# Designing a minibinder against a Caenorhabditis MSP domain

The site on this Caenorhabditis MSP domain-containing protein poses a mixed chemical problem. Lysines lie among small hydrophobic side chains and near a glutamate, flanked by exposed backbone and a proline-containing loop. A binder has to accommodate charged, polar and nonpolar groups on one surface.

Target sequence: MGVELSLDPPVCPIQAMGGKSTHKMINHTDKIIAFKIKSSNNSNYSVNQIFGIIKVSETFTLVITRKPGKPQADKLVIQYVAIGEDVTDAKAVFATPNPTGVFDGETIIKLSAAE

Starting 85-residue minibinder: GTIVVYIEELELRVTLTVDDDGKVDAEVEALDGDGIVVFQLTEISPGLYLLDIDVYDENDELLATVWLYFYSDGTIEIEIRRIRQ

The predicted pose of the binder on its target:
Amino acid sequence: MGVELSLDPPVCPIQAMGGKSTHKMINHTDKIIAFKIKSSNNSNYSVNQIFGIIKVSETFTLVITRKPGKPQADKLVIQYVAIGEDVTDAKAVFATPNPTGVFDGETIIKLSAAE
Amino acid sequence: GTIVVYIEELELRVTLTVDDDGKVDAEVEALDGDGIVVFQLTEISPGLYLLDIDVYDENDELLATVWLYFYSDGTIEIEIRRIRQ
């Protein structure tokens, strides 16, 4: 759902010439979440953390960095799941498919460095 | 070395590159289509890599997820889940 995990600002304005964009990832749920980030263009885009844990009403500072390159439309997907209080390793959470085959949600960020 | 894996059900080509230090890198290409794939390669335990791939249609709706496990002995295991019919 669009209100469960949000980014502020929600738009990544980095152009093809490269740069950095900083976003607060905000957990709007009443649960602790673990997240994993995936990209359509891992060669040109990187993030400060691929995995993380965000407690109730907390934020995480996401930094997206783009190397200079050809204009190209891409996307970044933040996959997230609810976890218990005793979970401390987000990478372990995402190491196997969920037995139900469903993650709790995703947030998609367009990477529109077309120019 | 380079290893190329085709996931024919989804028309994907996966290229795994292992450098001289044993570091693994991955690239995923959608063949014959405009679909956008997102992926992330992670070493989930020593010598075991997981390549997590999501396939989206042109409306940003998830079509399928692929989990590819790459082991230090060169074994590859693949699980595919289709999300939409």

All structures and effects described here were computed from models of the interface, not measured. Each variant was compared with the parent sequence, the best design up to that point. Residues belong to the binder unless marked as the target's.

## 1. V38Y, Q40K, I44L, D54A

V38 sat against target K38, S39, S40, K75 and V77. Q40 touched target K36, K38 and I50 and hydrogen-bonded to the I37 backbone. I44 contacted target A95, and D54 paired with target K38.

Predicted affinity decreased sharply, and no reliable binding mode emerged. Tyrosine may have crowded the valine's site, or the new lysine may have been repelled by the target's lysines, but the replacements could not be separated.

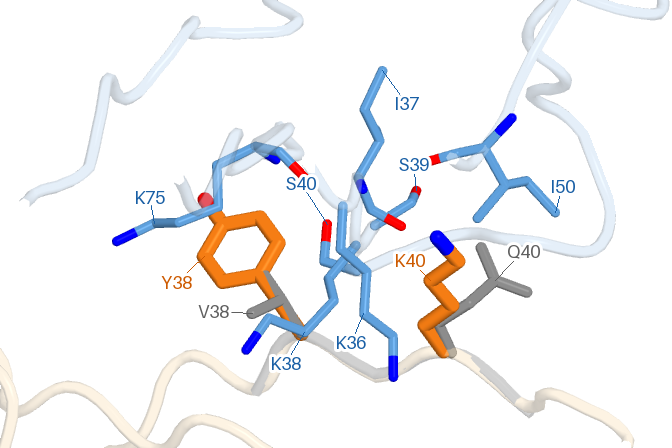
V38Y and Q40K laid onto the parent's pose near target K36, K38 and K75, with old side chains gray, new ones orange and target residues blue. In every panel, a dashed line is a polar contact in that particular model; the text follows the consensus of the predictions, so the two can differ.

## 2. E27D, V38F, E43L, E79R

E27 grazed target S43, V38 lay between target K38 and K75, the E43 backbone bonded to target K91, and E79 rested on target P97.

This variant was predicted to bind much more weakly. D27 lost contact, L43 kept the backbone bond, and R79 only brushed the proline. F38 reached target L76, but Q40 lost its bond to target I37 and Y56 left target V77, suggesting that the ring displaced its neighbors.

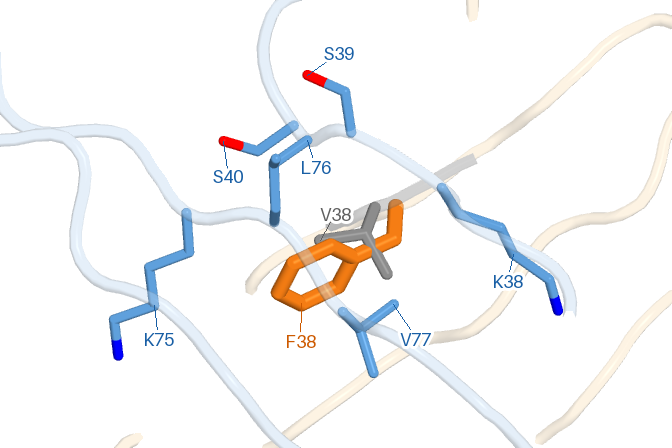
V38F beside target K38, S39, K75, L76 and V77.

## 3. D32N, F39W

D32 had no lasting target contact. F39 lay against target N42, while its backbone hydrogen-bonded to that residue and to the target's S39 backbone.

Predicted binding was essentially unchanged, and the parent sequence stayed. N32 remained off the interface, and W39 reproduced the phenylalanine's contacts. Either aromatic ring apparently suited this position.

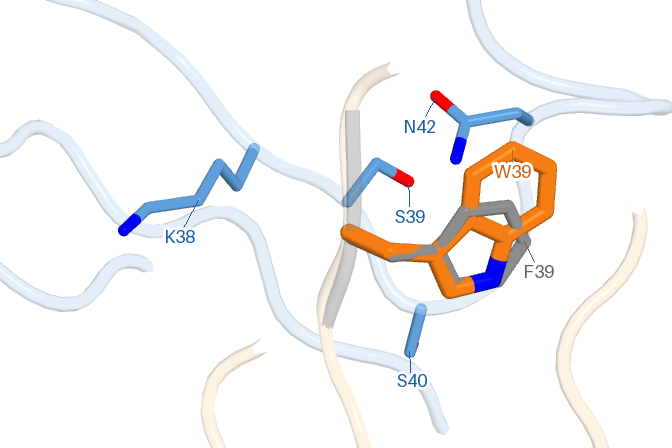
F39W next to target S39, S40 and N42.

## 4. I36L, D52I, Y69F, R81I

I36 leaned on target K75, and D52 formed salt bridges with target K36 and K38. Y69 hydrogen-bonded to the target's A95 backbone, while R81 grazed target P97 and N98.

The result was a large predicted loss, with no dependable model of the complex. D52I was a plausible cause, since it left the lysines facing a hydrocarbon instead of a carboxylate, but it was not tested alone.

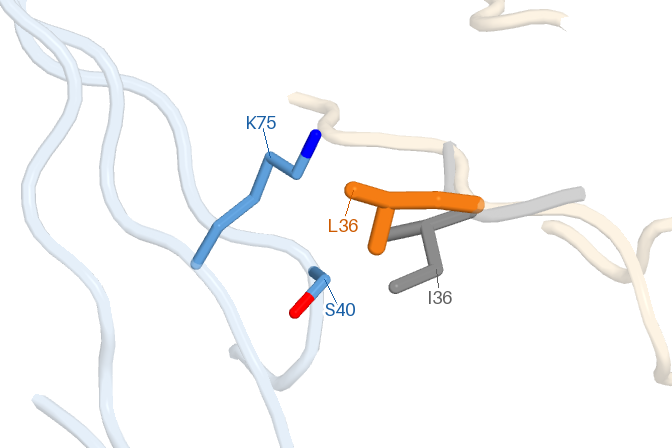
I36L laid onto the parent's pose near target S40 and K75.

## 5. E43F, I44E

E43 bonded to target K91 through its backbone, and I44 covered target A95.

Predicted affinity was far lower, and the binder could not be placed with confidence. A carboxylate may have been costly against the alanine's methyl group, and removing E43 also took negative charge from near a lysine. Either could have contributed.

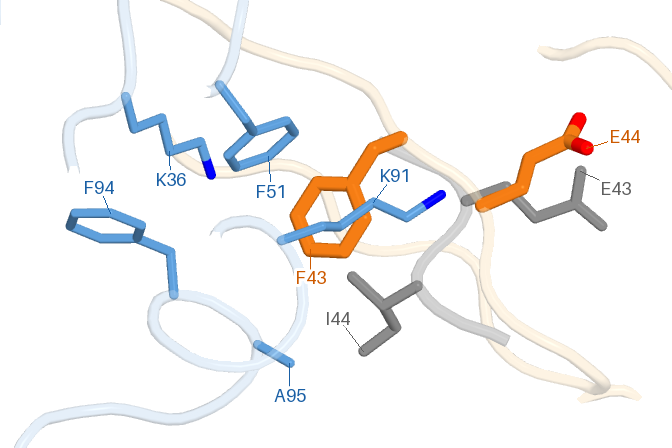
E43F and I44E laid onto the parent's pose near target F51, K91, F94 and A95.

## 6. I36S, E79I

I36 made a nonpolar contact with target K75, and E79 lay against target P97.

Predicted affinity increased, and this variant became the parent sequence. S36 hydrogen-bonded to target K75, while I79 kept the proline contact. Y56 moved from target I108 toward K75, and R81 bonded to the target's P99 backbone. Both replacements looked like better chemical matches, a hydroxyl for an amine and a hydrocarbon for a proline ring, so neither could take sole credit.

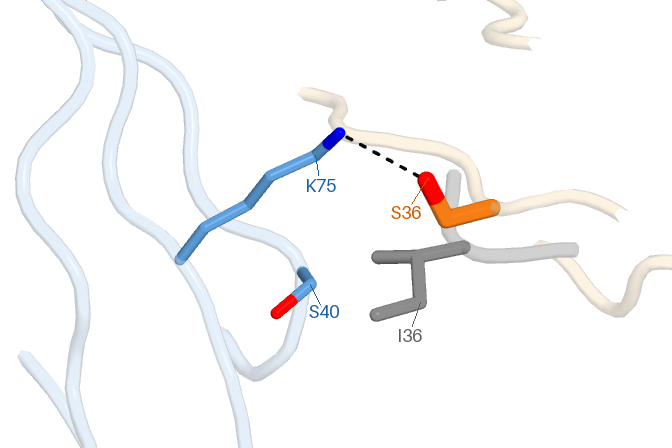
I36S beside target S40 and K75.

## 7. F39Q, E43D

F39 held backbone bonds to target S39 and N42 and rested on the latter. The E43 backbone bonded to target K91.

Predicted binding was greatly reduced. The binder shifted, and neither new residue kept a steady contact. Although glutamine and aspartate can make the same backbone bonds, these side chains may have been less able to hold the strand in place.

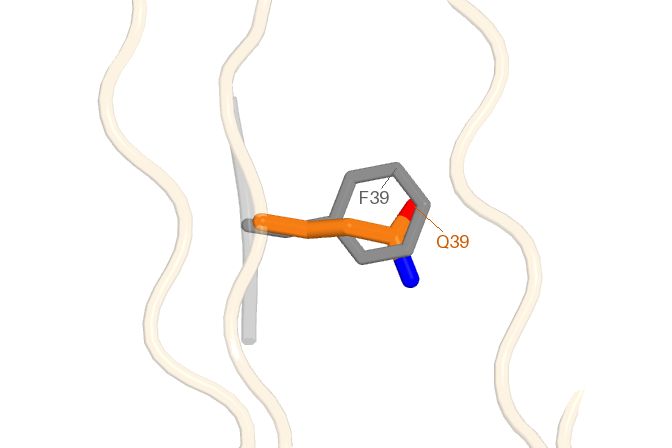
F39Q with the parent laid onto the variant's pose, and no target residue near enough to be drawn.

## 8. Q40N, I44V, D52N, D60Y

Q40 spanned target K36, K38 and I50 and bonded to the I37 backbone, while I44 touched target A95. D52 paired with target K36 and K38, and D60 with target K75.

Predicted affinity fell steeply. N40 kept the backbone bond and added one to target K36 but no longer reached I50, and V44 kept its contact. N52 offered the lysines neutral hydrogen bonds, and Y60 scarcely met target K75. Giving up the salt bridges was the likeliest cost.

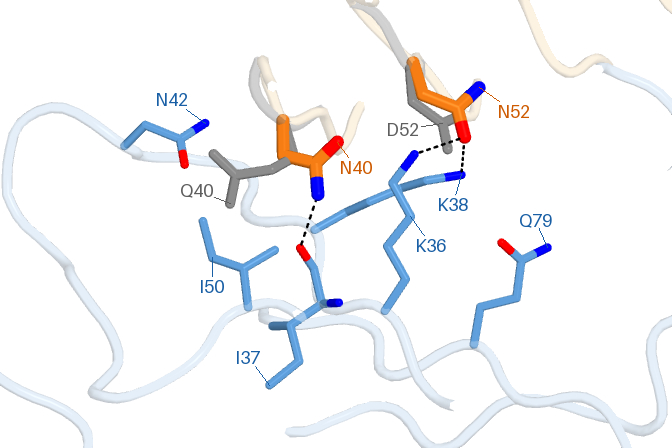
Q40N and D52N among target K36, I37, K38 and I50.

## 9. D54M, L62F

D54 formed a salt bridge with target K38, and L62 lightly touched target F103.

The variant was predicted to bind far more weakly. M54 lay against target K38 without a polar bond, and F62 had no persistent contact. D60 found target K110, but D52 packed less against target K36 and I79 left target P97. The bulkier side chains may have disturbed the fit across the sheet.

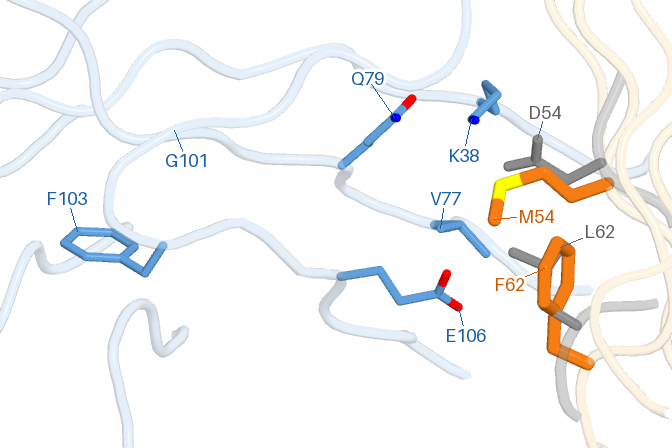
D54M and L62F near target K38, V77, F103 and E106.

## 10. E27K, F39G, Q40N, Y69N

In this parent, E27 hydrogen-bonded to target S43. F39 rested on target N42, Q40 bonded to the target's I37 backbone, and Y69 to its A95 backbone.

A large predicted loss followed. K27 and N69 lost contact, and N40 touched only target K36. G39 kept the backbone bonds to target S39 and N42 but had no side chain to pack. Strand pairing alone was apparently not enough when so much side-chain contact disappeared.

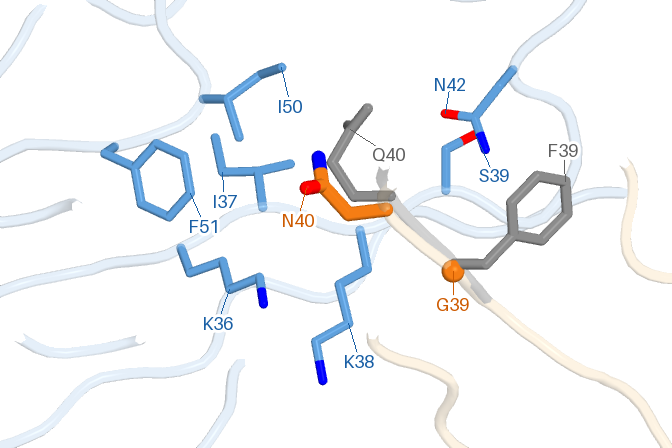
Q40N and F39G near target K36, I37, S39 and N42.

## 11. F39W, L62K

F39 lay on target N42 and paired with the target's S39 backbone. L62, in a loop, had only glancing contact with target F103.

Predicted binding improved, and both replacements were carried forward. W39 preserved the earlier contacts, while K62 formed a salt bridge with target E106. Since F39W had made no evident difference in variant 3, the new charge pair was the more likely source of the gain.

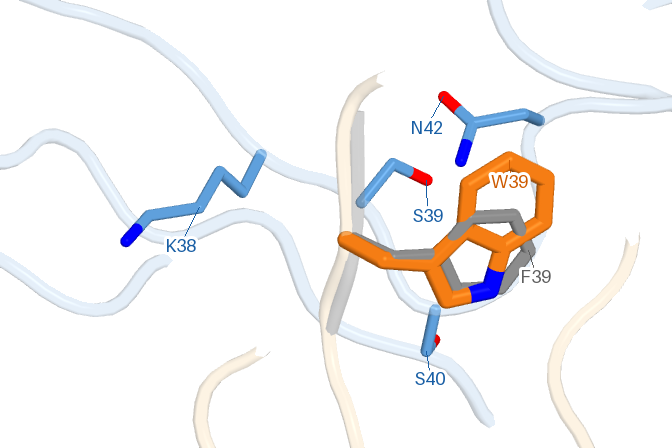
F39W against target K38, S39, S40 and N42.

## 12. T42E, I44V

T42 sat against target F51 and K91, and I44 against target A95.

Predicted affinity stayed about level, so neither replacement was kept. E42 retained the packing and added a salt bridge to target K91, and V44 still touched the alanine. Q40, however, lost its bond to the target's I37 backbone. That may have offset the salt bridge, or the pair may have been worth little in water.

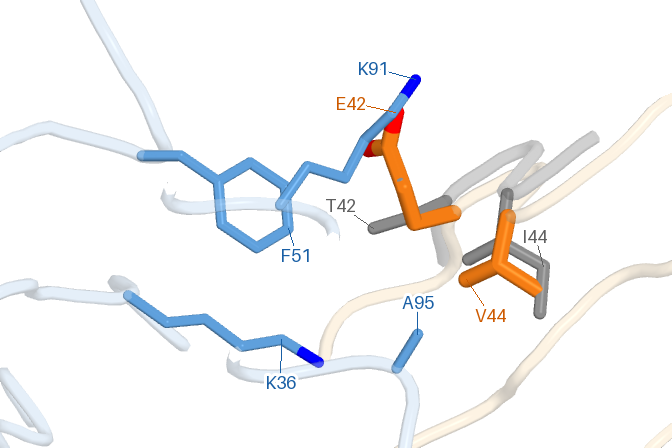
T42E and I44V near target F51, K91 and A95.

## 13. L50F, D54A, W67I, Y69F

L50 contacted target A95, W67 lay on target P97, and Y69 bonded to the target's A95 backbone. D54 paired with target K38 but also sat near the like-charged target E106.

There was no appreciable change in predicted binding, and the parent sequence was retained. F50 extended to target T96, I67 stayed on the proline, F69 lost contact, and A54 barely reached the lysine. The D54 salt bridge thus appeared dispensable, perhaps because repulsion from the glutamate cancelled its benefit.

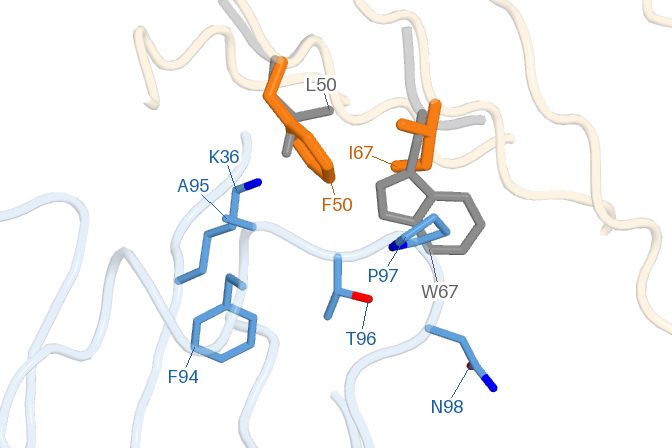
L50F and W67I along target F94, A95, T96 and P97.

## 14. Y6E, D32N, P46E, D54S

Y6, D32 and P46 made no steady target contacts. D54 lay between the attraction of target K38 and the repulsion of target E106.

Predicted affinity was higher, making this the new parent sequence. S54 hydrogen-bonded to target K38, and K62 settled against target E106, though it also came near target K38. Serine probably kept a partner for the lysine while relieving the repulsion. The other replacements stayed off the interface, but indirect contributions could not be excluded.

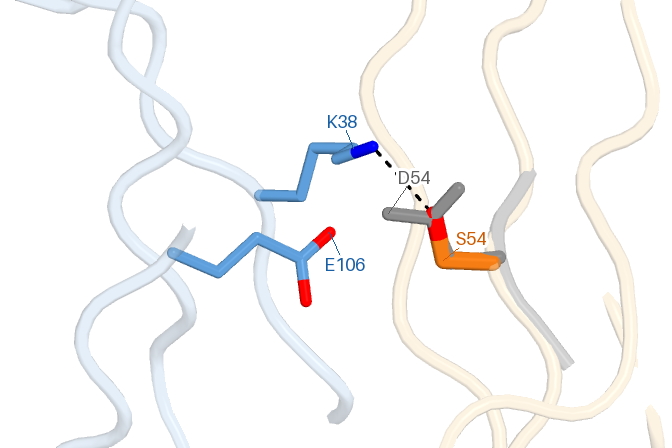
D54S with target K38 and E106.

## 15. S36E, V38F

S36 hydrogen-bonded to target K75, and V38 nestled among target K38, S39, S40, K75 and V77.

Predicted affinity decreased greatly. E36 gained a salt bridge to target K75 and F38 reached target L76, but Y56 lost its contact with that lysine, and W67 and Y69 lost packing on the target's proline loop. As in variant 2, the phenylalanine seemed to add contact at its neighbors' expense.

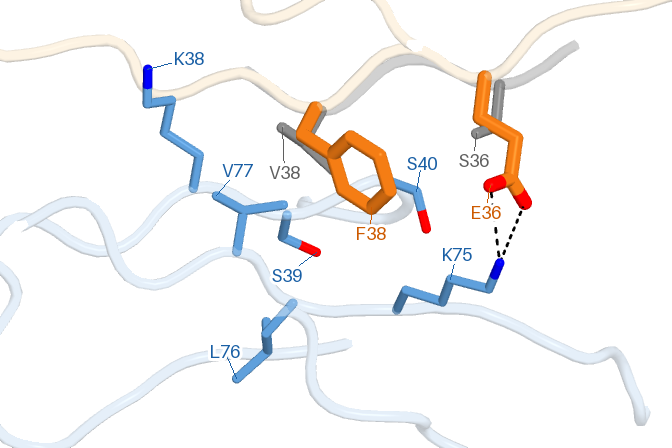
V38F and S36E beside target K38, S40, K75, L76 and V77.

## 16. L50K, S54A

L50 rested on target A95, and S54 hydrogen-bonded to target K38.

The predicted loss was large. K50 bonded to the target's F94 backbone but brought positive charge close to target K36, and Y69 lost its bond to target A95. A54 hardly touched the lysine. Alanine at 54 had been tolerated in variant 13, which pointed toward L50K, although losing the serine's bond may have added to the cost.

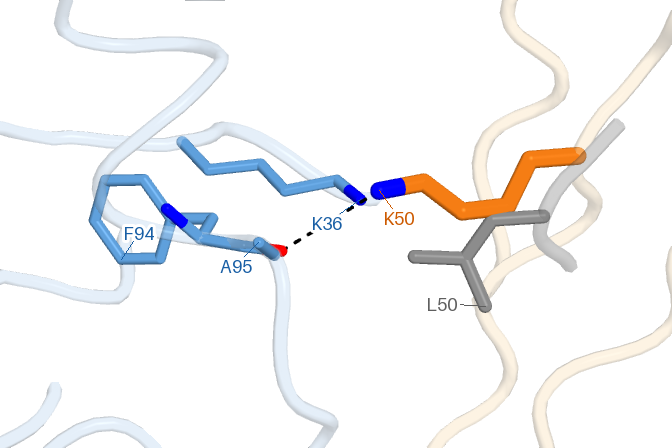
L50K near target K36, F94 and A95.

## 17. Q40T, L50F, Y69R, I79N

Q40 touched target K36, K38 and I50 and bonded to the I37 backbone. L50 and Y69 met target A95, while Y69 and I79 rested on target P97.

Predicted binding was severely reduced, with no trustworthy pose to inspect. L50F had been tolerated in variant 13, so shortening Q40 or placing polar groups against the proline seemed more likely causes.

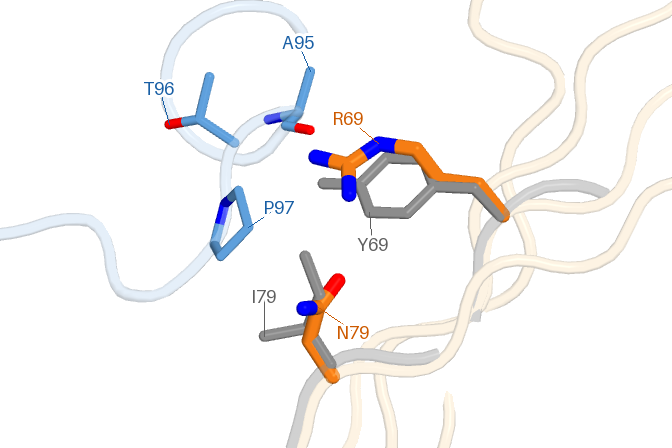
I79N and Y69R laid onto the parent's pose near target A95, T96 and P97.

## 18. I44W, Y56F

I44 contacted target A95. Y56 lay across target K75 and V77 and hydrogen-bonded to target E106.

The variant was predicted to bind more weakly. W44 packed against target K91 instead of the alanine, and F56 kept the ring contacts but lacked the hydroxyl needed to bond with the glutamate. Either lost interaction could have explained the decline.

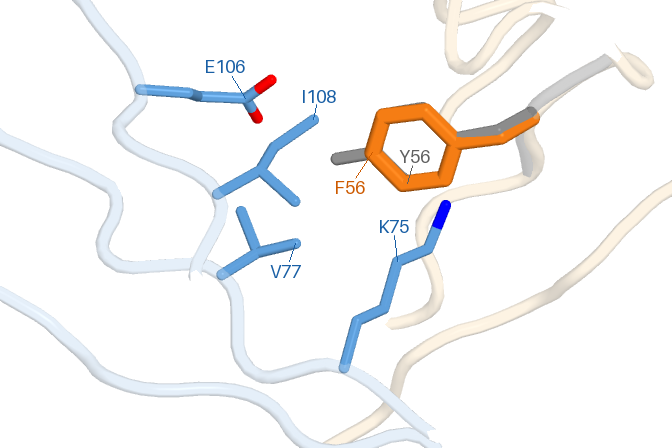
Y56F among target K75, V77, E106 and I108.

## 19. V38A, D52E, S54R, D60S

V38 filled the space between target K38 and K75. D52 paired with target K36 and K38, S54 bonded to target K38, and D60 paired with target K75.

Predicted affinity was much lower, and the models gave no convincing complex. Alanine probably underfilled the valine's site, arginine placed positive charge beside a lysine, and serine could not replace a salt bridge. The effect of lengthening D52 could not be distinguished.

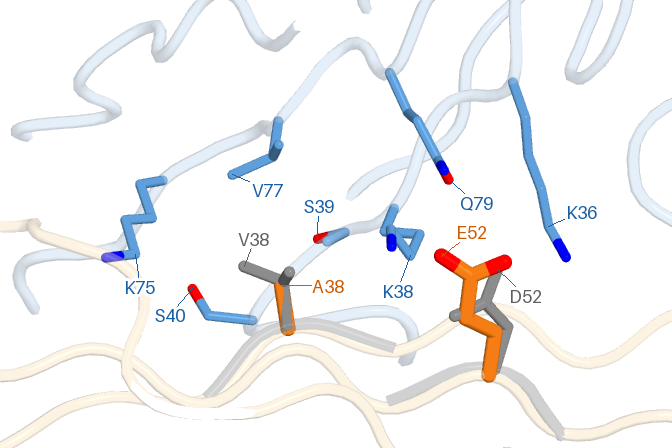
V38A and D52E laid onto the parent's pose near target K36, K38, K75 and V77.

## The final design

Variant 14 was the best overall. It carried Y6E, D32N, I36S, F39W, P46E, D54S, L62K and E79I, had a confidently modelled interface, and was predicted to bind much more tightly than the starting design.

Final sequence: GTIVVEIEELELRVTLTVDDDGKVDAEVEALNGDGSVVWQLTEISEGLYLLDISVYDENDEKLATVWLYFYSDGTIEIIIRRIRQ

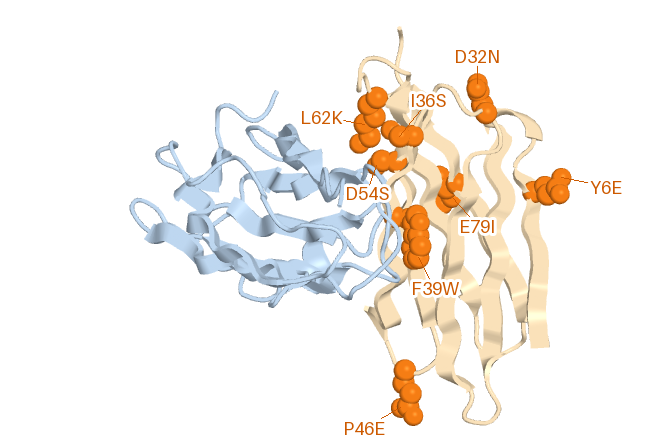
The final complex, with the target pale blue, the binder pale orange and side chains that differ from the start shown as orange spheres.

## What this target wants from a binder

The predictions favored a binder strand paired with the target backbone at S39, with valine at position 38, an aromatic residue at 39 and glutamine at 40. Every variant that changed V38 or Q40 was predicted to bind much more weakly, as was every one that changed D52 or E43, though always alongside other replacements.

The target's lysines were best served by D52 facing K36 and K38, and by D60 and a small hydroxyl at 36 facing K75. Near target E106, the models favored neutral serine at 54, the Y56 hydroxyl and lysine at 62. Against target A95 and P97, they favored largely hydrophobic residues at 44, 50, 67, 69 and 79, with some freedom in size.

The predictions argued against bulky rings at 38, long side chains at 54, positive charge at 40 or 50, and neutralizing D52. Extra salt bridges at 36 and 42 came with no predicted gain in variants that lost other contacts, so a new interaction is best judged together with what happens to its neighbors.